Engineer: The target is a cupin domain-containing protein from an uncultured Microbacterium species, and the binder is an 85-residue helical minibinder.

Target sequence: MRDDAPIAVTQARDRSLDLVPVVDEQIVRGQPRTGFTPVTTALGVEIGVWEMTSGAMTDVETDEVFVVVEGEGTVSVLVDGRPTESFPLAPGVVCRLTAGTTALWEIPHRLRKVYVTAAPPSP

Starting binder: MTKLEKAFEFYKEVAKALKELREKKGLPFDYSSRFLQNIYYLLEYVEDPSDYKAVADYMIKLFKEGKAKTSKEGLDLMYEYLKNQ

The predicted pose of the binder on its target:
């Protein structure tokens, strides 16, 4: 996507992503992999695509909004290591993550989301 | 190796060192996909990939010395360090 184009588009559902393992400390089950790519920076935020493959992991969140574009799964809030609230994920789900939340991600096959979060510092 | 794979190796080294610190000193450090992403961006400031090890060692030192106690604090200090190189 060209940053200087008057209109720029990306198909998030099938954008090719490099994936890396989840570090052992985050793995709950299986051998999940994650990856991401930024798409654009606008309105003071970064918009990108993120994917997780089958498995389960814990993750400490930052402020973020995401929309699921492909796949299914569950995200749960962990308090003292125990799931408290659980939310099903499917295409079209919009979710806000609050910084500091420890989440459990459980993905049976794969999950892909478009995320919106604070833009990285400029050089 | 891809840029993401290089960021992952950096993150893995930092995460290992900080796991030991958390276990021994009780300092909080949270493993997160966002920290990996922020490392990915941080490495844009390192022109020579052969410097990645030294940059990782410096970040680990900031946490070991107590100058950084969260990933955000560590990243902010690393940006300042790299901008002044």

What is the site like?

Analyst: It combines a nonpolar loop carrying Val20, Pro21 and Val23, strand residues including Phe36, Glu46 and Asp59, and a proline-rich tail. The structures, and every verdict on whether a change strengthens, weakens or preserves binding, are computed rather than measured.

Engineer: What does S32A do, in the loop before binder helix 2?

Analyst: It ranks lower than the starting design, which remains the incumbent. Ser32 rests against the target's Val60, whereas alanine only grazes Gln26. The small polar side chain may seat this loop better.

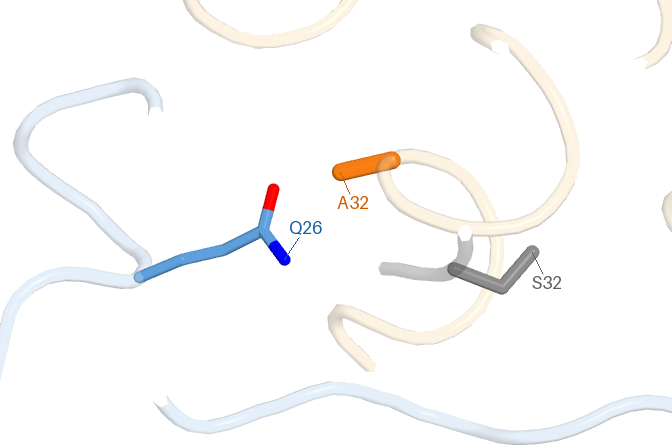
S32A near target Gln26, with the old binder laid onto the new pose, the old side chain gray, the new one orange and the target blue. Each close-up shows one of several predicted models, with close polar atoms joined by dashes; the text follows the consensus of the predictions, so the two can differ.

Engineer: And Q37R, in helix 2?

Analyst: It is predicted to be neutral, so the incumbent stays. Arginine keeps the contact with the target's Phe36 and trades a hydrogen bond to Tyr115 for a salt bridge with Glu46. Losses elsewhere, including a backbone hydrogen bond to target Val60, may offset any gain.

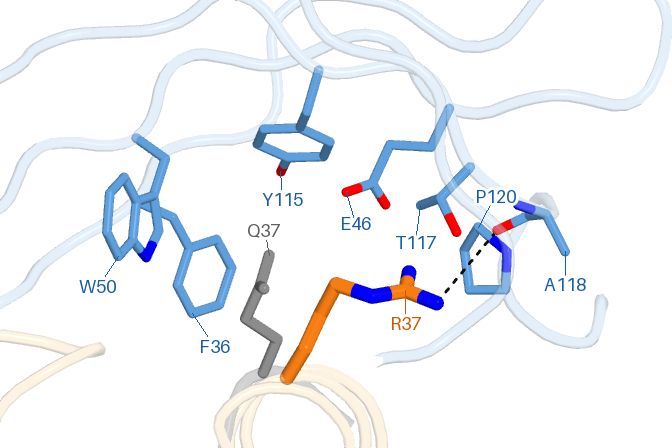
Q37R with target Phe36, Glu46 and Tyr115.

Engineer: What about Y41K, a turn further along?

Analyst: The calculation strongly disfavors it. Tyr41 lies against the target's Phe36, Pro38 and Pro120 and hydrogen-bonds to Glu46. Lysine forms a salt bridge with Glu46 and still reaches Pro120, but loses Phe36 and Pro38. A charge pair apparently cannot replace the ring's broad surface.

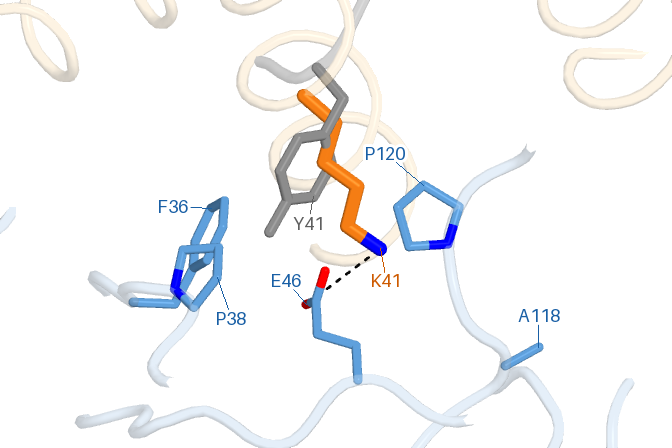
Y41K with target Phe36, Pro38, Glu46 and Pro120.

Engineer: How does E5I in helix 1 fare with Y40H in helix 2?

Analyst: That mutant ranks far lower. Binder position 5 brushes the target's Val20 either way, and histidine meets Phe36 as tyrosine does. The contacts don't explain the drop.

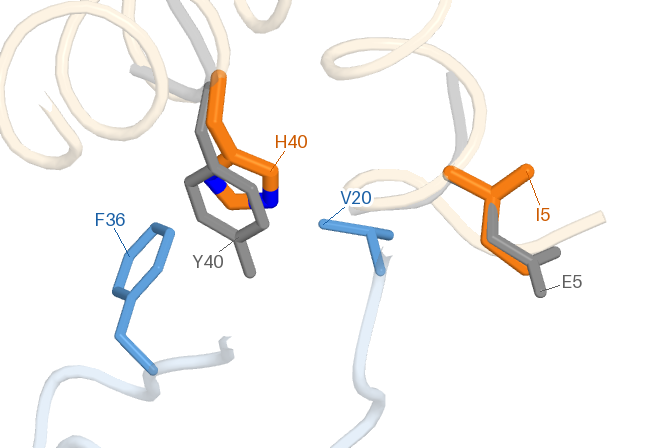
E5I and Y40H with target Val20 and Phe36.

Engineer: And Y11V, in helix 1?

Analyst: It ranks higher and becomes the incumbent. Tyr11 leans on the target's Val23 and hydrogen-bonds to Gln26, while valine hardly reaches Val23. The backbone hydrogen bond from binder Tyr31 to target Val60 also disappears. Lost contacts don't explain a gain, though a smaller side chain might let the helix settle more comfortably.

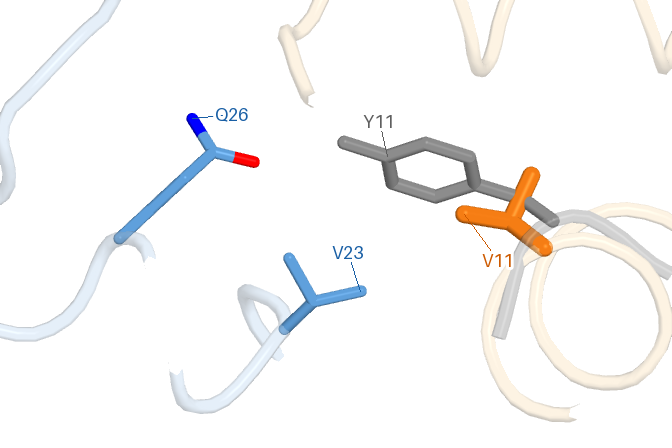
Y11V with target Val23 and Gln26.

Engineer: What happens with L4M in helix 1 plus S33Q in helix 2?

Analyst: The pair is predicted to be very harmful. Methionine gives up Leu4's hold on the target's Asp18, Val20 and Phe36. Gln33 loses serine's side-chain hydrogen bond to Asp59 but keeps the backbone one, bonds to Thr34, and touches Val22 and Met57. The whole binder shifts, and neither change can be blamed alone.

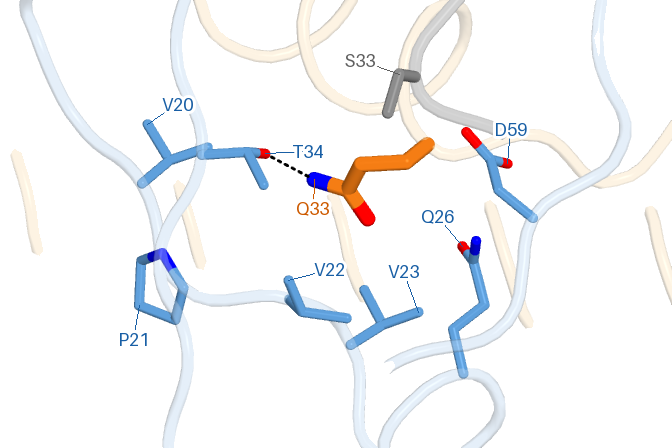
S33Q with target Val22, Thr34 and Asp59.

Engineer: And L4V with the loop change D30L?

Analyst: This mutant is disfavored by the calculation. Valine keeps the target's Val20 and Phe36 but misses Asp18, and Leu30 abandons aspartate's contact with Val60. Either loss could matter; a greasier side chain does not guarantee better packing.

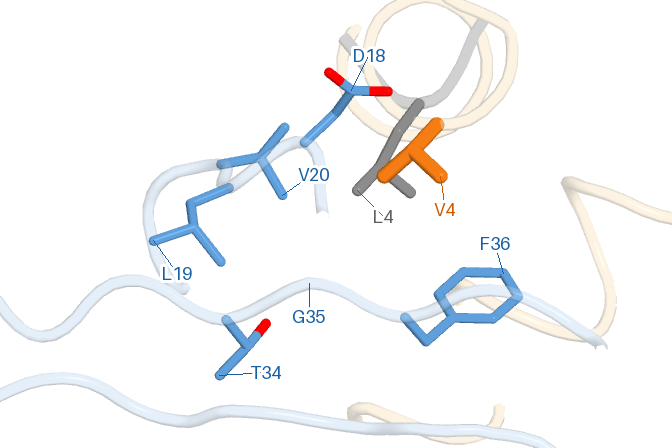
L4V with target Asp18, Val20 and Phe36.

Engineer: What about Y31S, in that same loop?

Analyst: It ranks far below the incumbent. There, Tyr31 sits against the target's Val23, whereas serine only skims Gln26, Asp59 and Val60. The position probably needs a large side chain to fill the space.

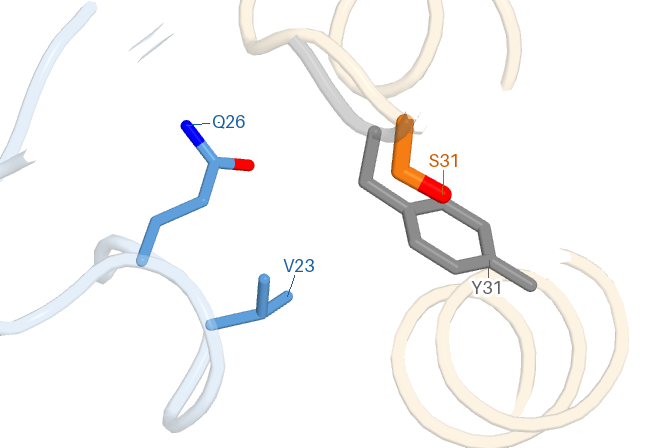
Y31S with target Val23 and Gln26.

Engineer: How about E5D with Y45F, in helices 1 and 2?

Analyst: Together they are predicted to be strongly deleterious. The shorter aspartate loses a faint touch on the target's Val20, and phenylalanine loses tyrosine's contact with Pro123. Binder Leu4 also leaves target Phe36, so the damage may extend beyond the changed positions.

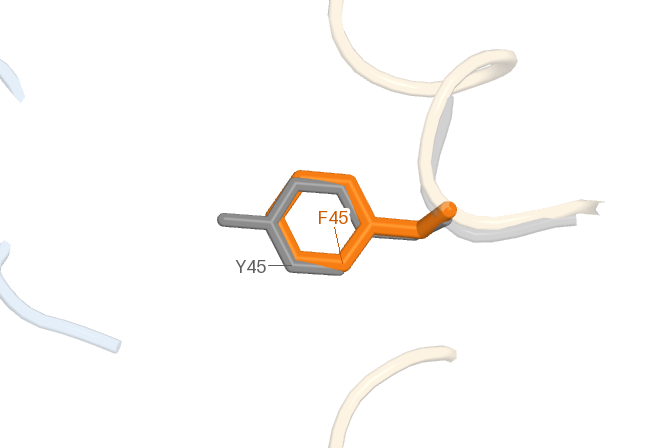
Y45F, with the old binder laid onto the new pose and no target residue close enough to draw.

Engineer: And F8A in helix 1 with Y79R in helix 4?

Analyst: The calculation heavily disfavors them. Phe8 covers the target's Val20, Pro21 and Val23, but alanine reaches only Val20. Arginine loses Tyr79's contact with Pro121. Both remove a ring from a nonpolar surface, so either could be responsible.

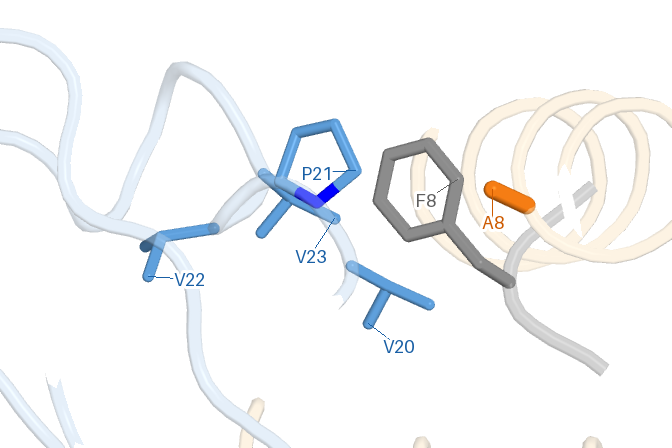
F8A with target Val20, Pro21 and Val23.

Engineer: What does F8L do alongside Y45F?

Analyst: This mutant ranks much lower. Leucine retains only the target's Val20, while Phe45 now touches Ser122 and Pro123. Binder Gln37 gains hydrogen bonds to target Glu46 and Tyr115 without rescuing it. Poorer coverage of the nonpolar loop is a plausible cause, though the missing hydroxyl at 45 may contribute.

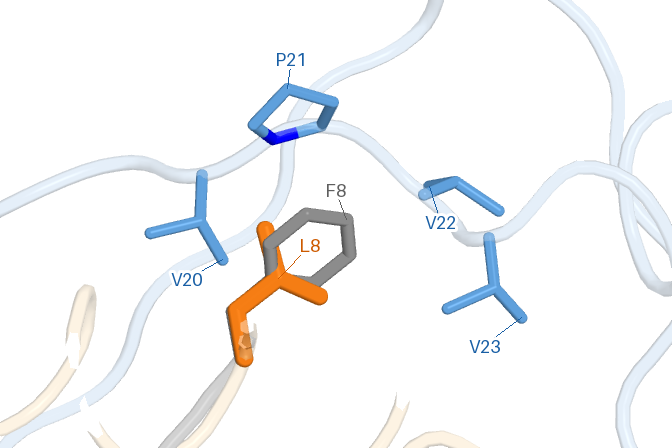
F8L with target Val20, Pro21 and Val23.

Engineer: And L4F with A15N, both in helix 1?

Analyst: They are predicted to be very harmful. Phenylalanine keeps leucine's partners and adds the target's Gly35, while position 15 swaps a slight touch on Glu25 for one on Val23. The contacts offer no explanation, although asparagine generally suits helices less well than alanine.

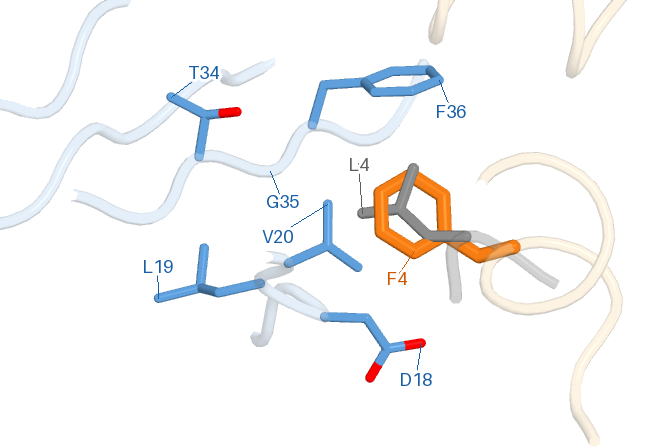
L4F with target Asp18, Val20, Gly35 and Phe36.

Engineer: What about A15I alone?

Analyst: It is strongly disfavored by the calculation. Both side chains merely graze the target's Glu25, so the interface reveals little. Perhaps anything larger than alanine crowds the binder's fold, which would fit the asparagine mutant too.

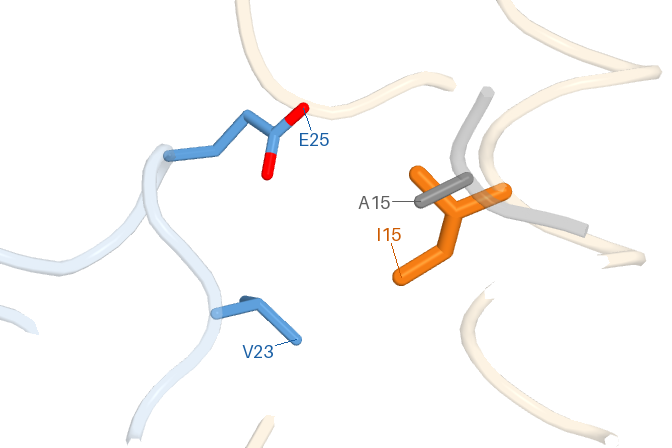
A15I with target Val23 and Glu25.

Engineer: How do F8Y and Y31F fare together?

Analyst: They are predicted to be beneficial, and both join Val11 in the new incumbent. Tyr8 preserves the coverage of the target's Val20, Pro21 and Val23, while the ring at 31 moves from Val23 to Glu25. Keeping both positions aromatic fits the earlier mutants, but the gain cannot be assigned to either change.

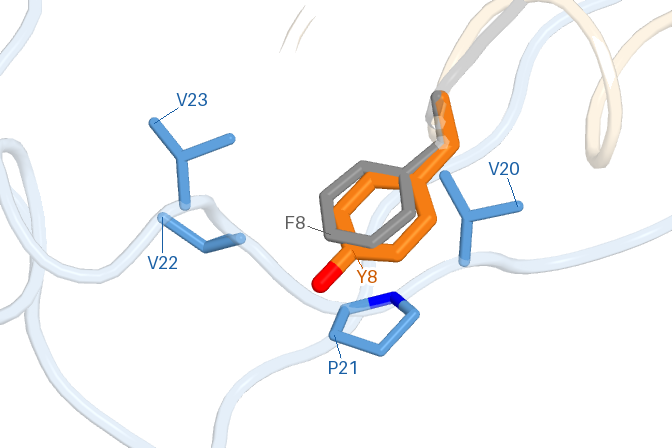
F8Y with target Val20, Pro21 and Val23.

Engineer: And L4N with Q37R?

Analyst: That combination ranks far lower. Polar asparagine keeps the target's Asp18 but loses Val20 and Phe36, while Arg37 again pairs with Glu46. Since Q37R alone is neutral in the starting design, losing leucine's nonpolar packing is the likelier cause.

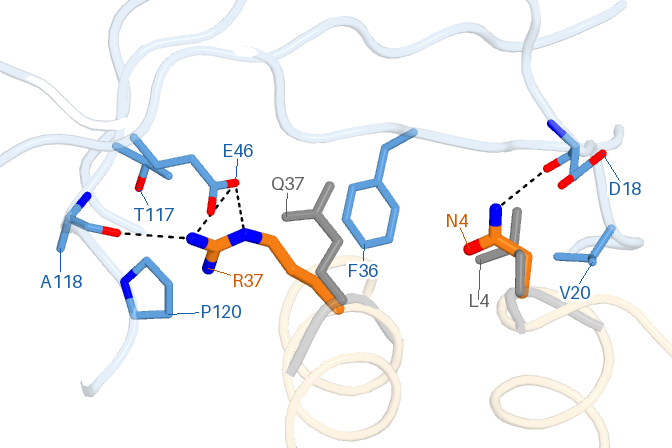
L4N and Q37R with target Asp18, Val20, Phe36 and Glu46.

Engineer: What about E5N and R22M, both in helix 1?

Analyst: The prediction is that they are highly deleterious. Position 5 still brushes the target's Val20, and methionine loses arginine's marginal contact with Glu25. Elsewhere, binder Phe31 leaves target Glu25 and binder Tyr41 leaves target Phe36. The harm may therefore be indirect.

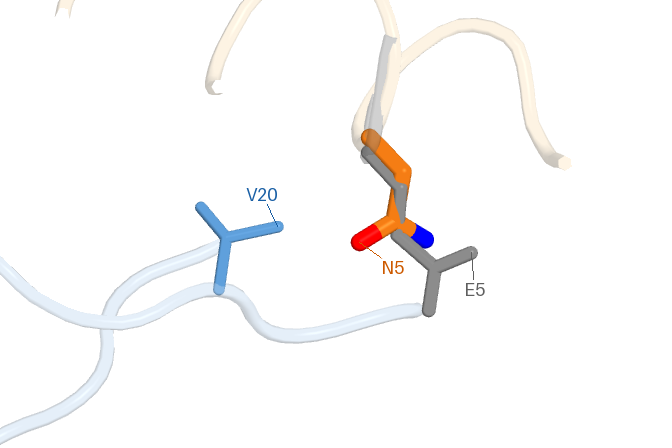
E5N with target Val20.

Engineer: And S33Q with Y79F?

Analyst: The calculation favors this mutant, and it becomes the incumbent. Ser33 bonds only to the target's Asp59. The longer glutamine keeps that backbone hydrogen bond, adds hydrogen bonds to Gln26, Thr34 and Trp50, and lies against Met57. Phe79 meets Pro121 as tyrosine does. The new network is a plausible source of the gain, but S33Q is never tested alone, and it also appears in the much lower-ranked L4M mutant.

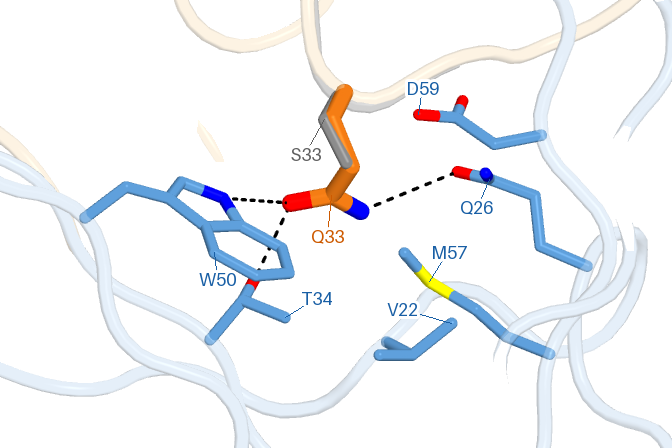
S33Q with target Gln26, Thr34, Trp50, Met57 and Asp59.

Engineer: Which design is best overall?

Analyst: This incumbent, carrying F8Y, Y11V, Y31F, S33Q and Y79F. It ranks far above the start, and its interface is predicted with confidence.

Final binder: MTKLEKAYEFVKEVAKALKELREKKGLPFDFSQRFLQNIYYLLEYVEDPSDYKAVADYMIKLFKEGKAKTSKEGLDLMFEYLKNQ

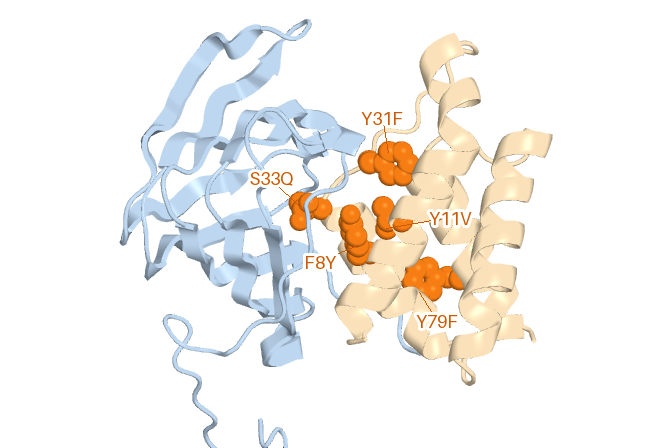
The final complex, with the target pale blue, the binder pale orange and the side chains that differ from the start as orange spheres.

Engineer: So what does this target want from a binder?

Analyst: The predictions favor leucine at binder position 4 against the target's Val20 and Phe36, and an aromatic ring at 8 over Val20 and Pro21, though the evidence for both comes from paired changes. Single changes support valine over tyrosine at 11, alanine at 15, a ring at 31 and serine at 32.

In helix 2, they favor Tyr41, which combines nonpolar packing with a hydrogen bond to the target's Glu46. The best design also has Gln33 reaching a polar network, Arg34 pairing with target Glu64, and Tyr40 beside target Phe36. Its Tyr45 and Phe79 hold the proline-rich tail.

The predictions argue against replacing the rings at 8, 31 or 41 with nonaromatic side chains, enlarging position 15, or counting on a new salt bridge to make up for lost packing.